# Side-chain replacements in a minibinder against NrdI

The target was the NrdI protein: MKPIRILFISIEGNTRNFITHLTQFAEKQHSEDSEKPLIEATEISEQSDFEKETKDYFCFVPTYLDGGNGIDTGVKELMTNVMGEYIAYSTNRNHLIGVVGSGNKNFNEQYCLTAKRYASDYEAPFLADYELRGVPRDEPRVYNALLERLTEVVAEEA

The starting binder was: SYEERRERRKEELLRLLREMSPEEQRIFHGGDNVSYSPNMEEEMYKKIDQMSIEDLEDMIVVAEEIRRENQ

In silico complex, binder last:
Amino acid sequence: MKPIRILFISIEGNTRNFITHLTQFAEKQHSEDSEKPLIEATEISEQSDFEKETKDYFCFVPTYLDGGNGIDTGVKELMTNVMGEYIAYSTNRNHLIGVVGSGNKNFNEQYCLTAKRYASDYEAPFLADYELRGVPRDEPRVYNALLERLTEVVAEEA
Amino acid sequence: SYEERRERRKEELLRLLREMSPEEQRIFHGGDNVSYSPNMEEEMYKKIDQMSIEDLEDMIVVAEEIRRENQ
């Protein structure tokens, strides 16, 4: 099976760390069953060149909020604008097959807001979420969500 | 008993958090998701008080990793 391709953005490293763990989990899965795909992940940052994506990919995007009281002040998404611009570049949105988000549940309706907005704007499913840096139990759950979606997409193309 | 095991895990996690530097605490509580929130530390302690053993063990793994990365 083709590798799971992930584009992600990380601000303080927590998303990058989760991707590292997820990649290691995929390696273990693949070693036990060659039908389980590996992960190929690319970090998108302000320093990235914008390139045309020609293969299907998943997007991991944290919701990074400027604090406030979490009650009545509108929070602002910060520091992830470049990921949205990358997805919108050229034909890149046509290859986005799913979005995974992280957030802080203390922000209620704004939990995973960026990922939910991407899913809506780019018409790709919001597949999974995890809190903050993630925990070990999130790894198999997220991996399986990606694999299930990839299998679905492959079947649709056949 | 279950409650005794849970309390031991909770105390271990709280010990790890008390030993964290300010930078480690920012990574643990906010990381890629919050630049600032006056309540986020207090809200985490409320959550920890109610966590299952499995949740606490997961959080201990995370806390230990952050400590190792930032020594």

All structures and outcomes here were computed rather than measured, so every statement about binding is a prediction from a modelled interface.

## Ser37Phe, Glu54Tyr, Asp58Ser and Ile66Trp

The binder's Glu54 and Asp58 formed salt bridges with target Arg137, while Ile66 rested against target Arg133 and Ser37 grazed target Phe107. Replacing all four had a strongly negative predicted effect. No reliable pose emerged, but removing acidic partners of Arg137 was a plausible cause.

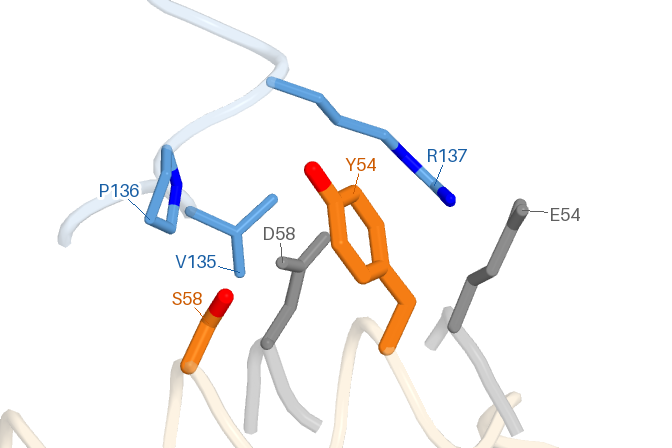
Asp58Ser and Glu54Tyr near Val135, Pro136 and Arg137, with old side chains gray, new ones orange and target residues blue. In every panel, a dashed line is a polar contact in that particular model; only those that persist from model to model count as bonds in the text.

## Asp32Glu

The binder's loop residue Asp32 hydrogen-bonded to target Ser10, Thr15 and the backbone from Ile11 through Thr15. With glutamate there, the predicted effect was negative, and the binder could not be placed with confidence. Glutamate keeps the charge but adds a methylene group, so the site probably demands a particular reach.

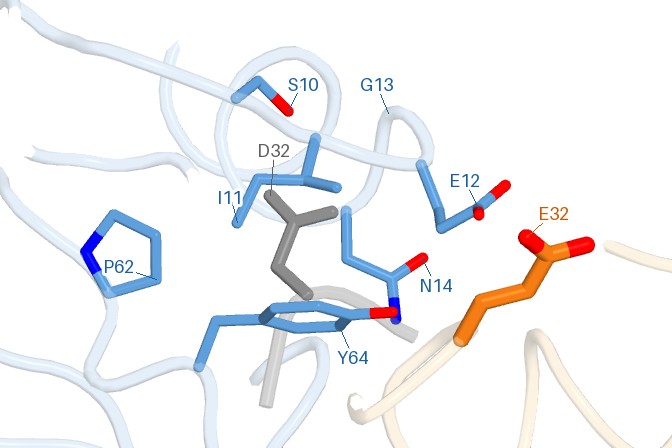
Asp32Glu overlaid on the earlier pose, beside target Ser10 through Asn14.

## Met40Gln and Lys47Arg

In the binder's third helix, Met40 had no lasting target contact, while Lys47 bonded to target Asn106 and Glu131. The pair of replacements had a positive predicted effect, giving a new best design so far. Gln40 hydrogen-bonded to target Asn104 and Asn106, and Arg47 kept only the Glu131 salt bridge. An amide suits these polar neighbours and may explain the gain, although neither replacement was tested alone.

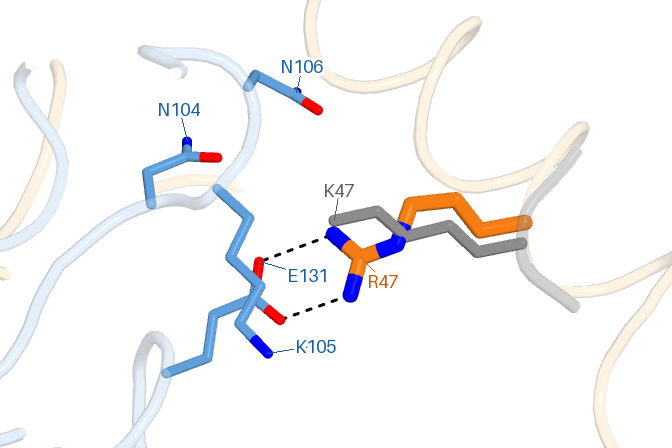
Lys47Arg with target Asn104, Lys105, Asn106 and Glu131.

## Ile27Tyr, Asp32His, Arg47His and Glu65Thr

The binder's Ile27 made a backbone hydrogen bond to target Asn14, beside the Asp32 site. Binder Arg47 and Glu65 paired with target Glu131 and Arg133, respectively. The predicted effect of these replacements was sharply negative, with no trustworthy pose. Losing charged anchors in several regions probably contributed.

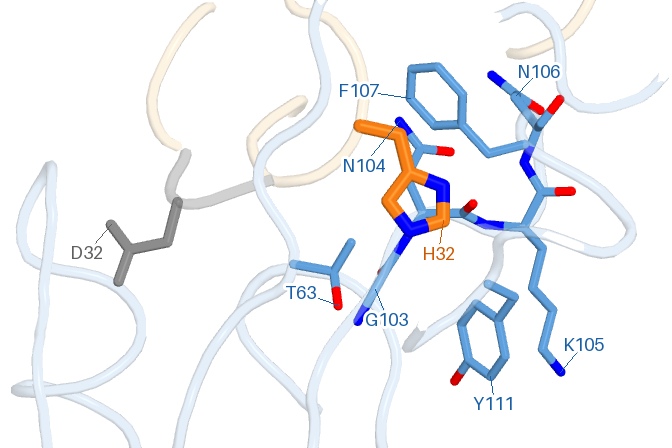
Asp32His superimposed on the earlier pose, with target Thr63, Gly103 through Phe107, and Tyr111.

## Val34Ser

Val34, in the binder's loop, lay against target Phe107. Serine had a positive predicted effect and was carried forward. It preserved that contact and added a hydrogen bond to target Asn104. A small hydroxyl side chain apparently used a polar partner that valine's hydrocarbon could not.

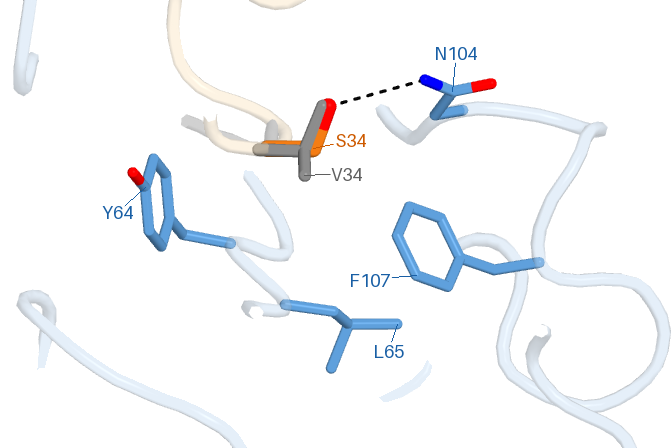
Val34Ser among target Tyr64, Leu65, Asn104 and Phe107.

## Arg26Met, Gly31Ser, Gln40Glu and Glu43Ile

Binder Arg26 had no steady partner, and Gly31 brushed target Glu12, Asn14 and Tyr64. Gln40 hydrogen-bonded to target Asn104 and Asn106, and binder Glu43 touched the latter. Together the replacements had a large negative predicted effect and left the pose uncertain. Glutamate lacks glutamine's side-chain donor, and serine restricts a loop more than glycine does, so either might have mattered.

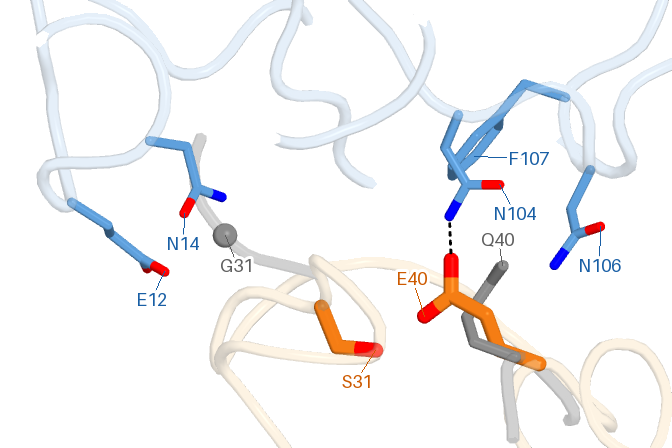
Gln40Glu and Gly31Ser with target Glu12, Asn14, Asn104, Asn106 and Phe107.

## Asp32Glu, Glu43Gln, Glu54Met and Ile66Thr

Binder Asp32 held the target's Ser10 to Thr15 segment, while Glu43, Glu54 and Ile66 met target Asn106, Arg137 and Arg133, respectively. The prediction was strongly negative, and no dependable complex was found. Asp32Glu alone had cost less in the starting binder, suggesting that the other replacements added harm.

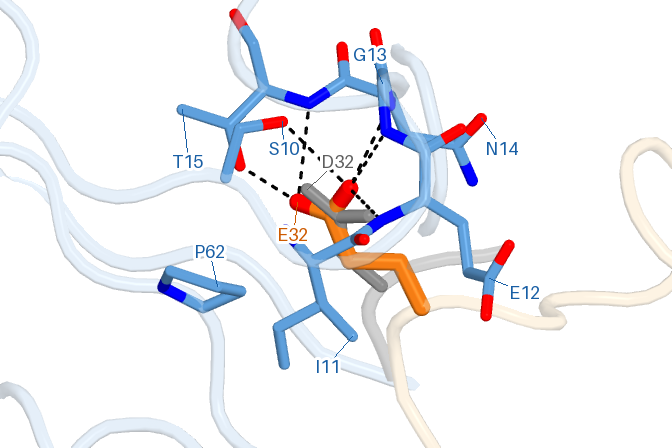
Asp32Glu beside target Ser10 through Thr15 and Pro62.

## Arg26His, Phe28Tyr, His29Phe and Met59Gln

These binder positions were peripheral. Arg26 made no stable contact, Phe28 and His29 skimmed target Leu132, His29 also brushed target Asn104, and Met59 just reached target Val135. The predicted effect was positive, and all four replacements joined the best design so far.

His26 now lay against target Glu12, while the other three stayed marginal. Binder Ile27 gained contact with target Arg133 and Arg47 hydrogen-bonded to target Asn106, although binder Gln40 and Glu43 lost their packing against that asparagine. A subtle reseating may have helped, but no single replacement could be credited.

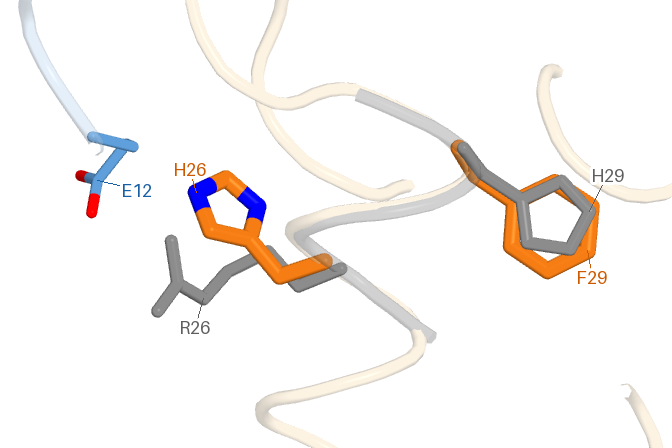
His29Phe and Arg26His with target Glu12.

## Phe29Arg, Ser34Val, Arg47Lys and Gln59Met

Binder Ser34 bonded to target Asn104, and Arg47 to target Asn106 and Glu131, while Phe29 and Gln59 made only glancing contacts. Three reversions and a new arginine produced a strongly negative predicted effect. Val34 lost the hydrogen bond, whereas Lys47 kept both interactions. That loss agreed with the earlier preference for serine, but the contacts did not fully explain so large a drop.

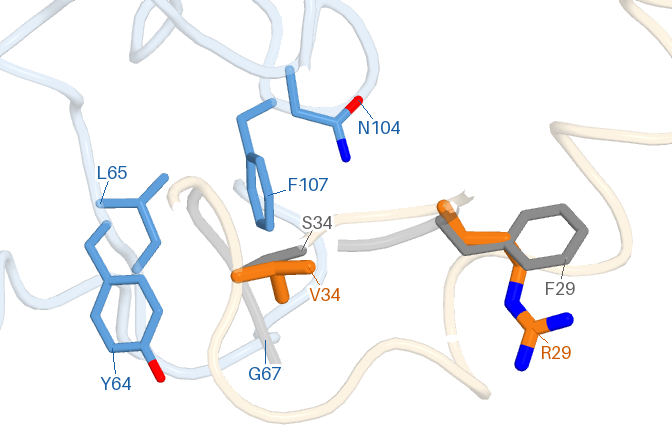
Ser34Val and Phe29Arg with target Tyr64, Leu65, Asn104 and Phe107.

## Ile27Thr, Asp32Asn, Asn33Leu and Gln40Ile

Next to Asp32 and its network, binder Asn33 hydrogen-bonded to target Thr63, Leu65 and Ser102. Ile27 touched target Asn14 and Arg133, and Gln40 bonded to target Asn104 and Asn106. This design's predicted effect was heavily negative.

Asn32 shifted toward target Tyr64, Gly103 and Leu132, abandoning most of the aspartate's network. Leu33 and Ile40 offered packing without hydrogen bonds, and Thr27 scarcely reached the target. The loop seemed to have slipped once its polar anchors were altered.

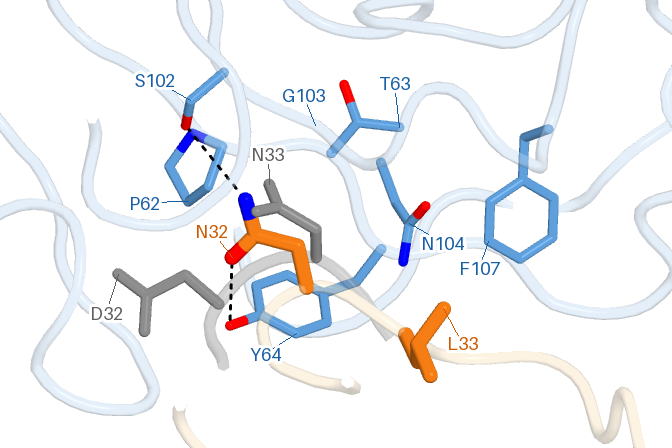
Asp32Asn and Asn33Leu with target Pro62 through Tyr64, Ser102 through Asn104, and Phe107.

## Tyr28Met and Val61Ile

Binder Tyr28 lightly touched target Leu132, and Val61 sat against target Pro136. The predicted effect proved strongly negative. Both new side chains kept those contacts, but binder His26 and Ile27 lost their hold, and Asp32 came close to the like-charged target Glu12. Despite new backbone hydrogen bonds, this rearrangement may have been costly; which replacement caused it was unclear.

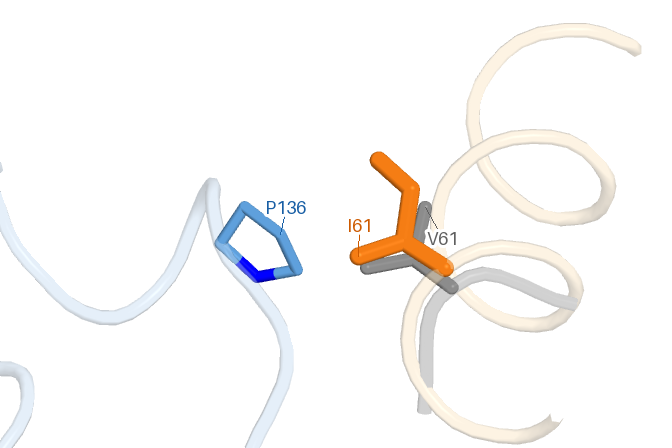
Val61Ile next to target Pro136.

## Asp32Trp, Asn33Met, Arg47Lys and Asp58Met

Binder Asp32 and Asn33 bonded extensively to the target's backbone, while Arg47 and Asp58 formed salt bridges with target Glu131 and Arg137. A large negative predicted effect followed, without a credible pose. Bulky, mostly nonpolar side chains probably could not substitute for the short polar ones.

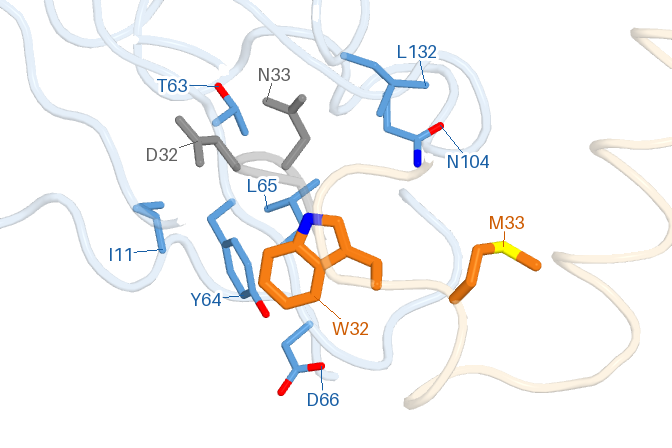
Asp32Trp and Asn33Met laid onto the earlier pose, near target Ile11, Thr63 through Asp66, Asn104 and Leu132.

## Tyr28Phe, Gly30Arg, Asp55Ser and Glu69Asp

Binder Tyr28 and Gly30 grazed target Leu132, and Asp55 and Glu69 paired with target Arg137 and Arg133, respectively. Here the predicted effect was negative. Asp69 kept its salt bridge, and Phe28 and Arg30 remained peripheral, but Ser55 had no steady partner. The missing bridge to Arg137 was the most visible candidate for the decline.

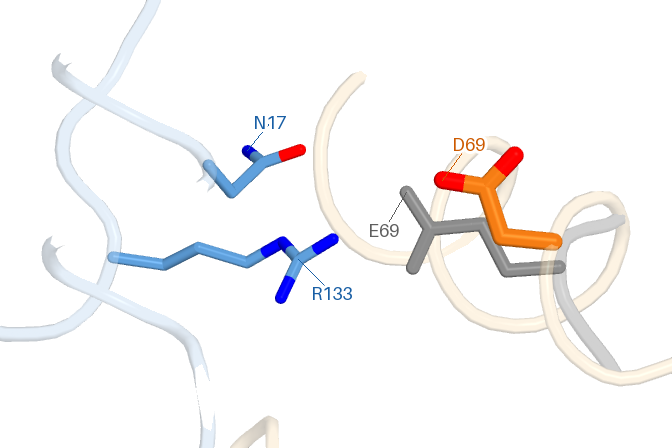
Glu69Asp with target Asn17 and Arg133.

## Arg47Asp

Binder Arg47 hydrogen-bonded to target Asn106 and formed a salt bridge with target Glu131. Reversing its charge had a negative predicted effect. Asp47 lost both interactions and only brushed Asn106. Since lysine and arginine had each reached Glu131, the position appeared to favor a long, positively charged side chain.

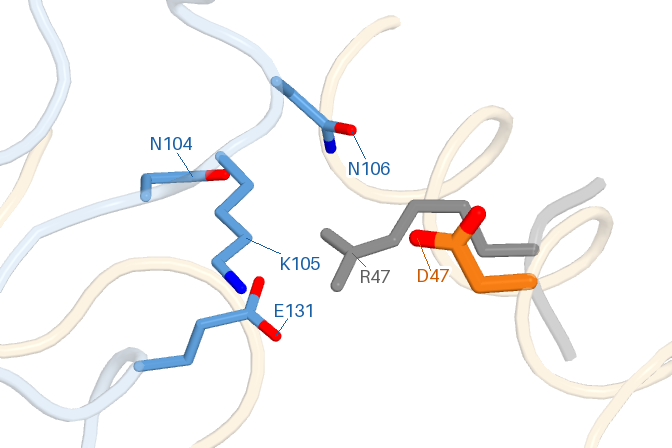
Arg47Asp with target Asn104 through Asn106 and Glu131.

## Phe29Tyr and Ile66Trp

Binder Phe29 skimmed target Asn104 and Leu132, and Ile66 leaned on target Arg133. Enlarging both was strongly negative in its predicted effect. Tyr29 settled against Leu132, and Trp66 still met Arg133. Binder Tyr28 gained contacts, but His26 and Ile27 lost packing, and Gln40 lost its bond to target Asn104. The extra bulk may have displaced more useful interactions than it created.

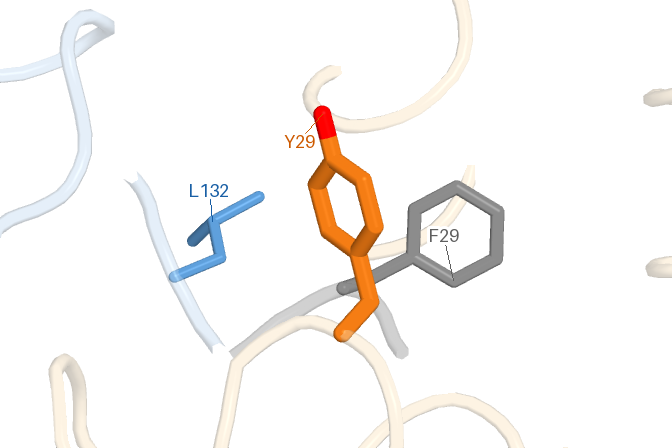
Phe29Tyr beside target Leu132.

## Asp32Thr

Binder Asp32 nestled against the target's Ser10 to Thr15 segment, where a loop enters a helix. Threonine alone had a strongly negative predicted effect. It rested against target Glu12 and Tyr64 without the hydrogen bonds, and binder His26 and Ile27 also lost contacts. Backbone NH groups at the start of a helix often cradle an anion, which probably explains why a neutral hydroxyl served poorly.

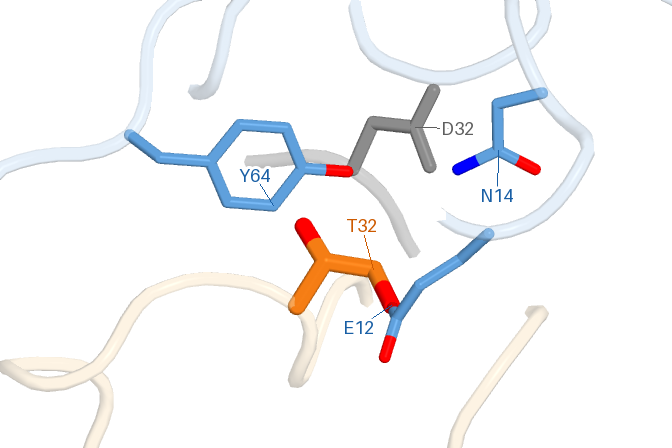
Asp32Thr with target Glu12, Asn14 and Tyr64, the old binder laid onto the new pose.

## Asn33Asp

Binder Asn33 hydrogen-bonded to the backbone of target Thr63, Leu65 and Ser102. Although aspartate has nearly the same shape, its predicted effect was strongly negative. Asp33 kept a bond to the Ser102 side chain and gained one to target Gly103, but lost the original backbone bonds. The site likely needs asparagine's amide, which can donate hydrogen bonds to carbonyl oxygens as a carboxylate cannot.

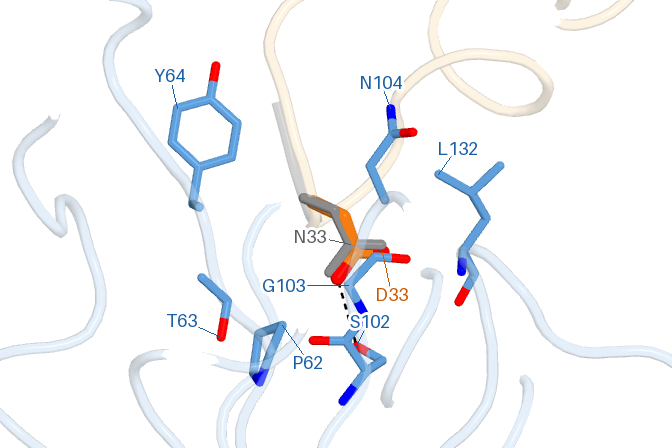
Asn33Asp among target Pro62 through Tyr64, Ser102 through Asn104, and Leu132.

## The final design and what NrdI wants from a binder

The best design overall carried Arg26His, Phe28Tyr, His29Phe, Val34Ser, Met40Gln, Lys47Arg and Met59Gln. Its interface was modelled with confidence, and the predicted effect relative to the start was strongly positive.

Its sequence was: SYEERRERRKEELLRLLREMSPEEQHIYFGGDNSSYSPNQEEEMYKRIDQMSIEDLEDQIVVAEEIRRENQ

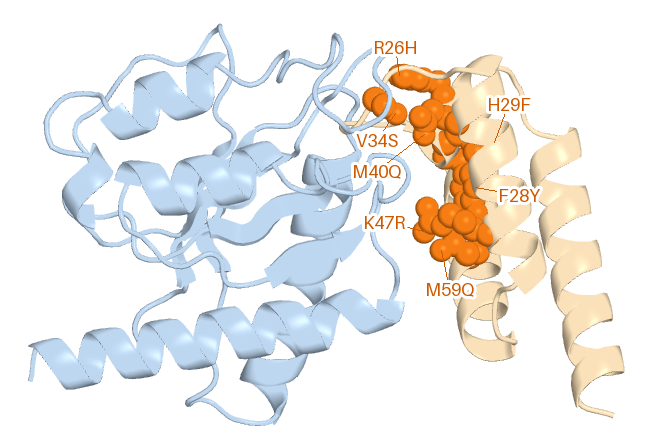
The final complex, with NrdI pale blue, the binder pale orange and side chains that differ from the start as orange spheres.

The predictions favor, above all, a precisely fitted polar loop in the binder: aspartate at 32 for the target's Ser10 to Thr15 segment, asparagine at 33 for the backbone of target Thr63 and Ser102, and serine at 34 for target Asn104. Single replacements supported each of these choices. In the third helix, the predictions favor a long cation at 47 facing target Glu131 and, less certainly, glutamine at 40 beside target Asn104 and Asn106.

Along the fourth helix, the favored design placed acids at 54, 55 and 58 around target Arg137, and at 65 and 69 beside target Arg133. Modest hydrophobic side chains at 61, 62 and 66 covered target Pro136, Val135 and Arg133. These preferences are more tentative, resting on modelled contacts and grouped replacements.

The predictions argue against lengthening or neutralizing binder Asp32 and against an acid at 33 or 47. Designs that stripped acids from around target Arg137 or put tryptophan at binder position 66 also fared worse, though always alongside other changes.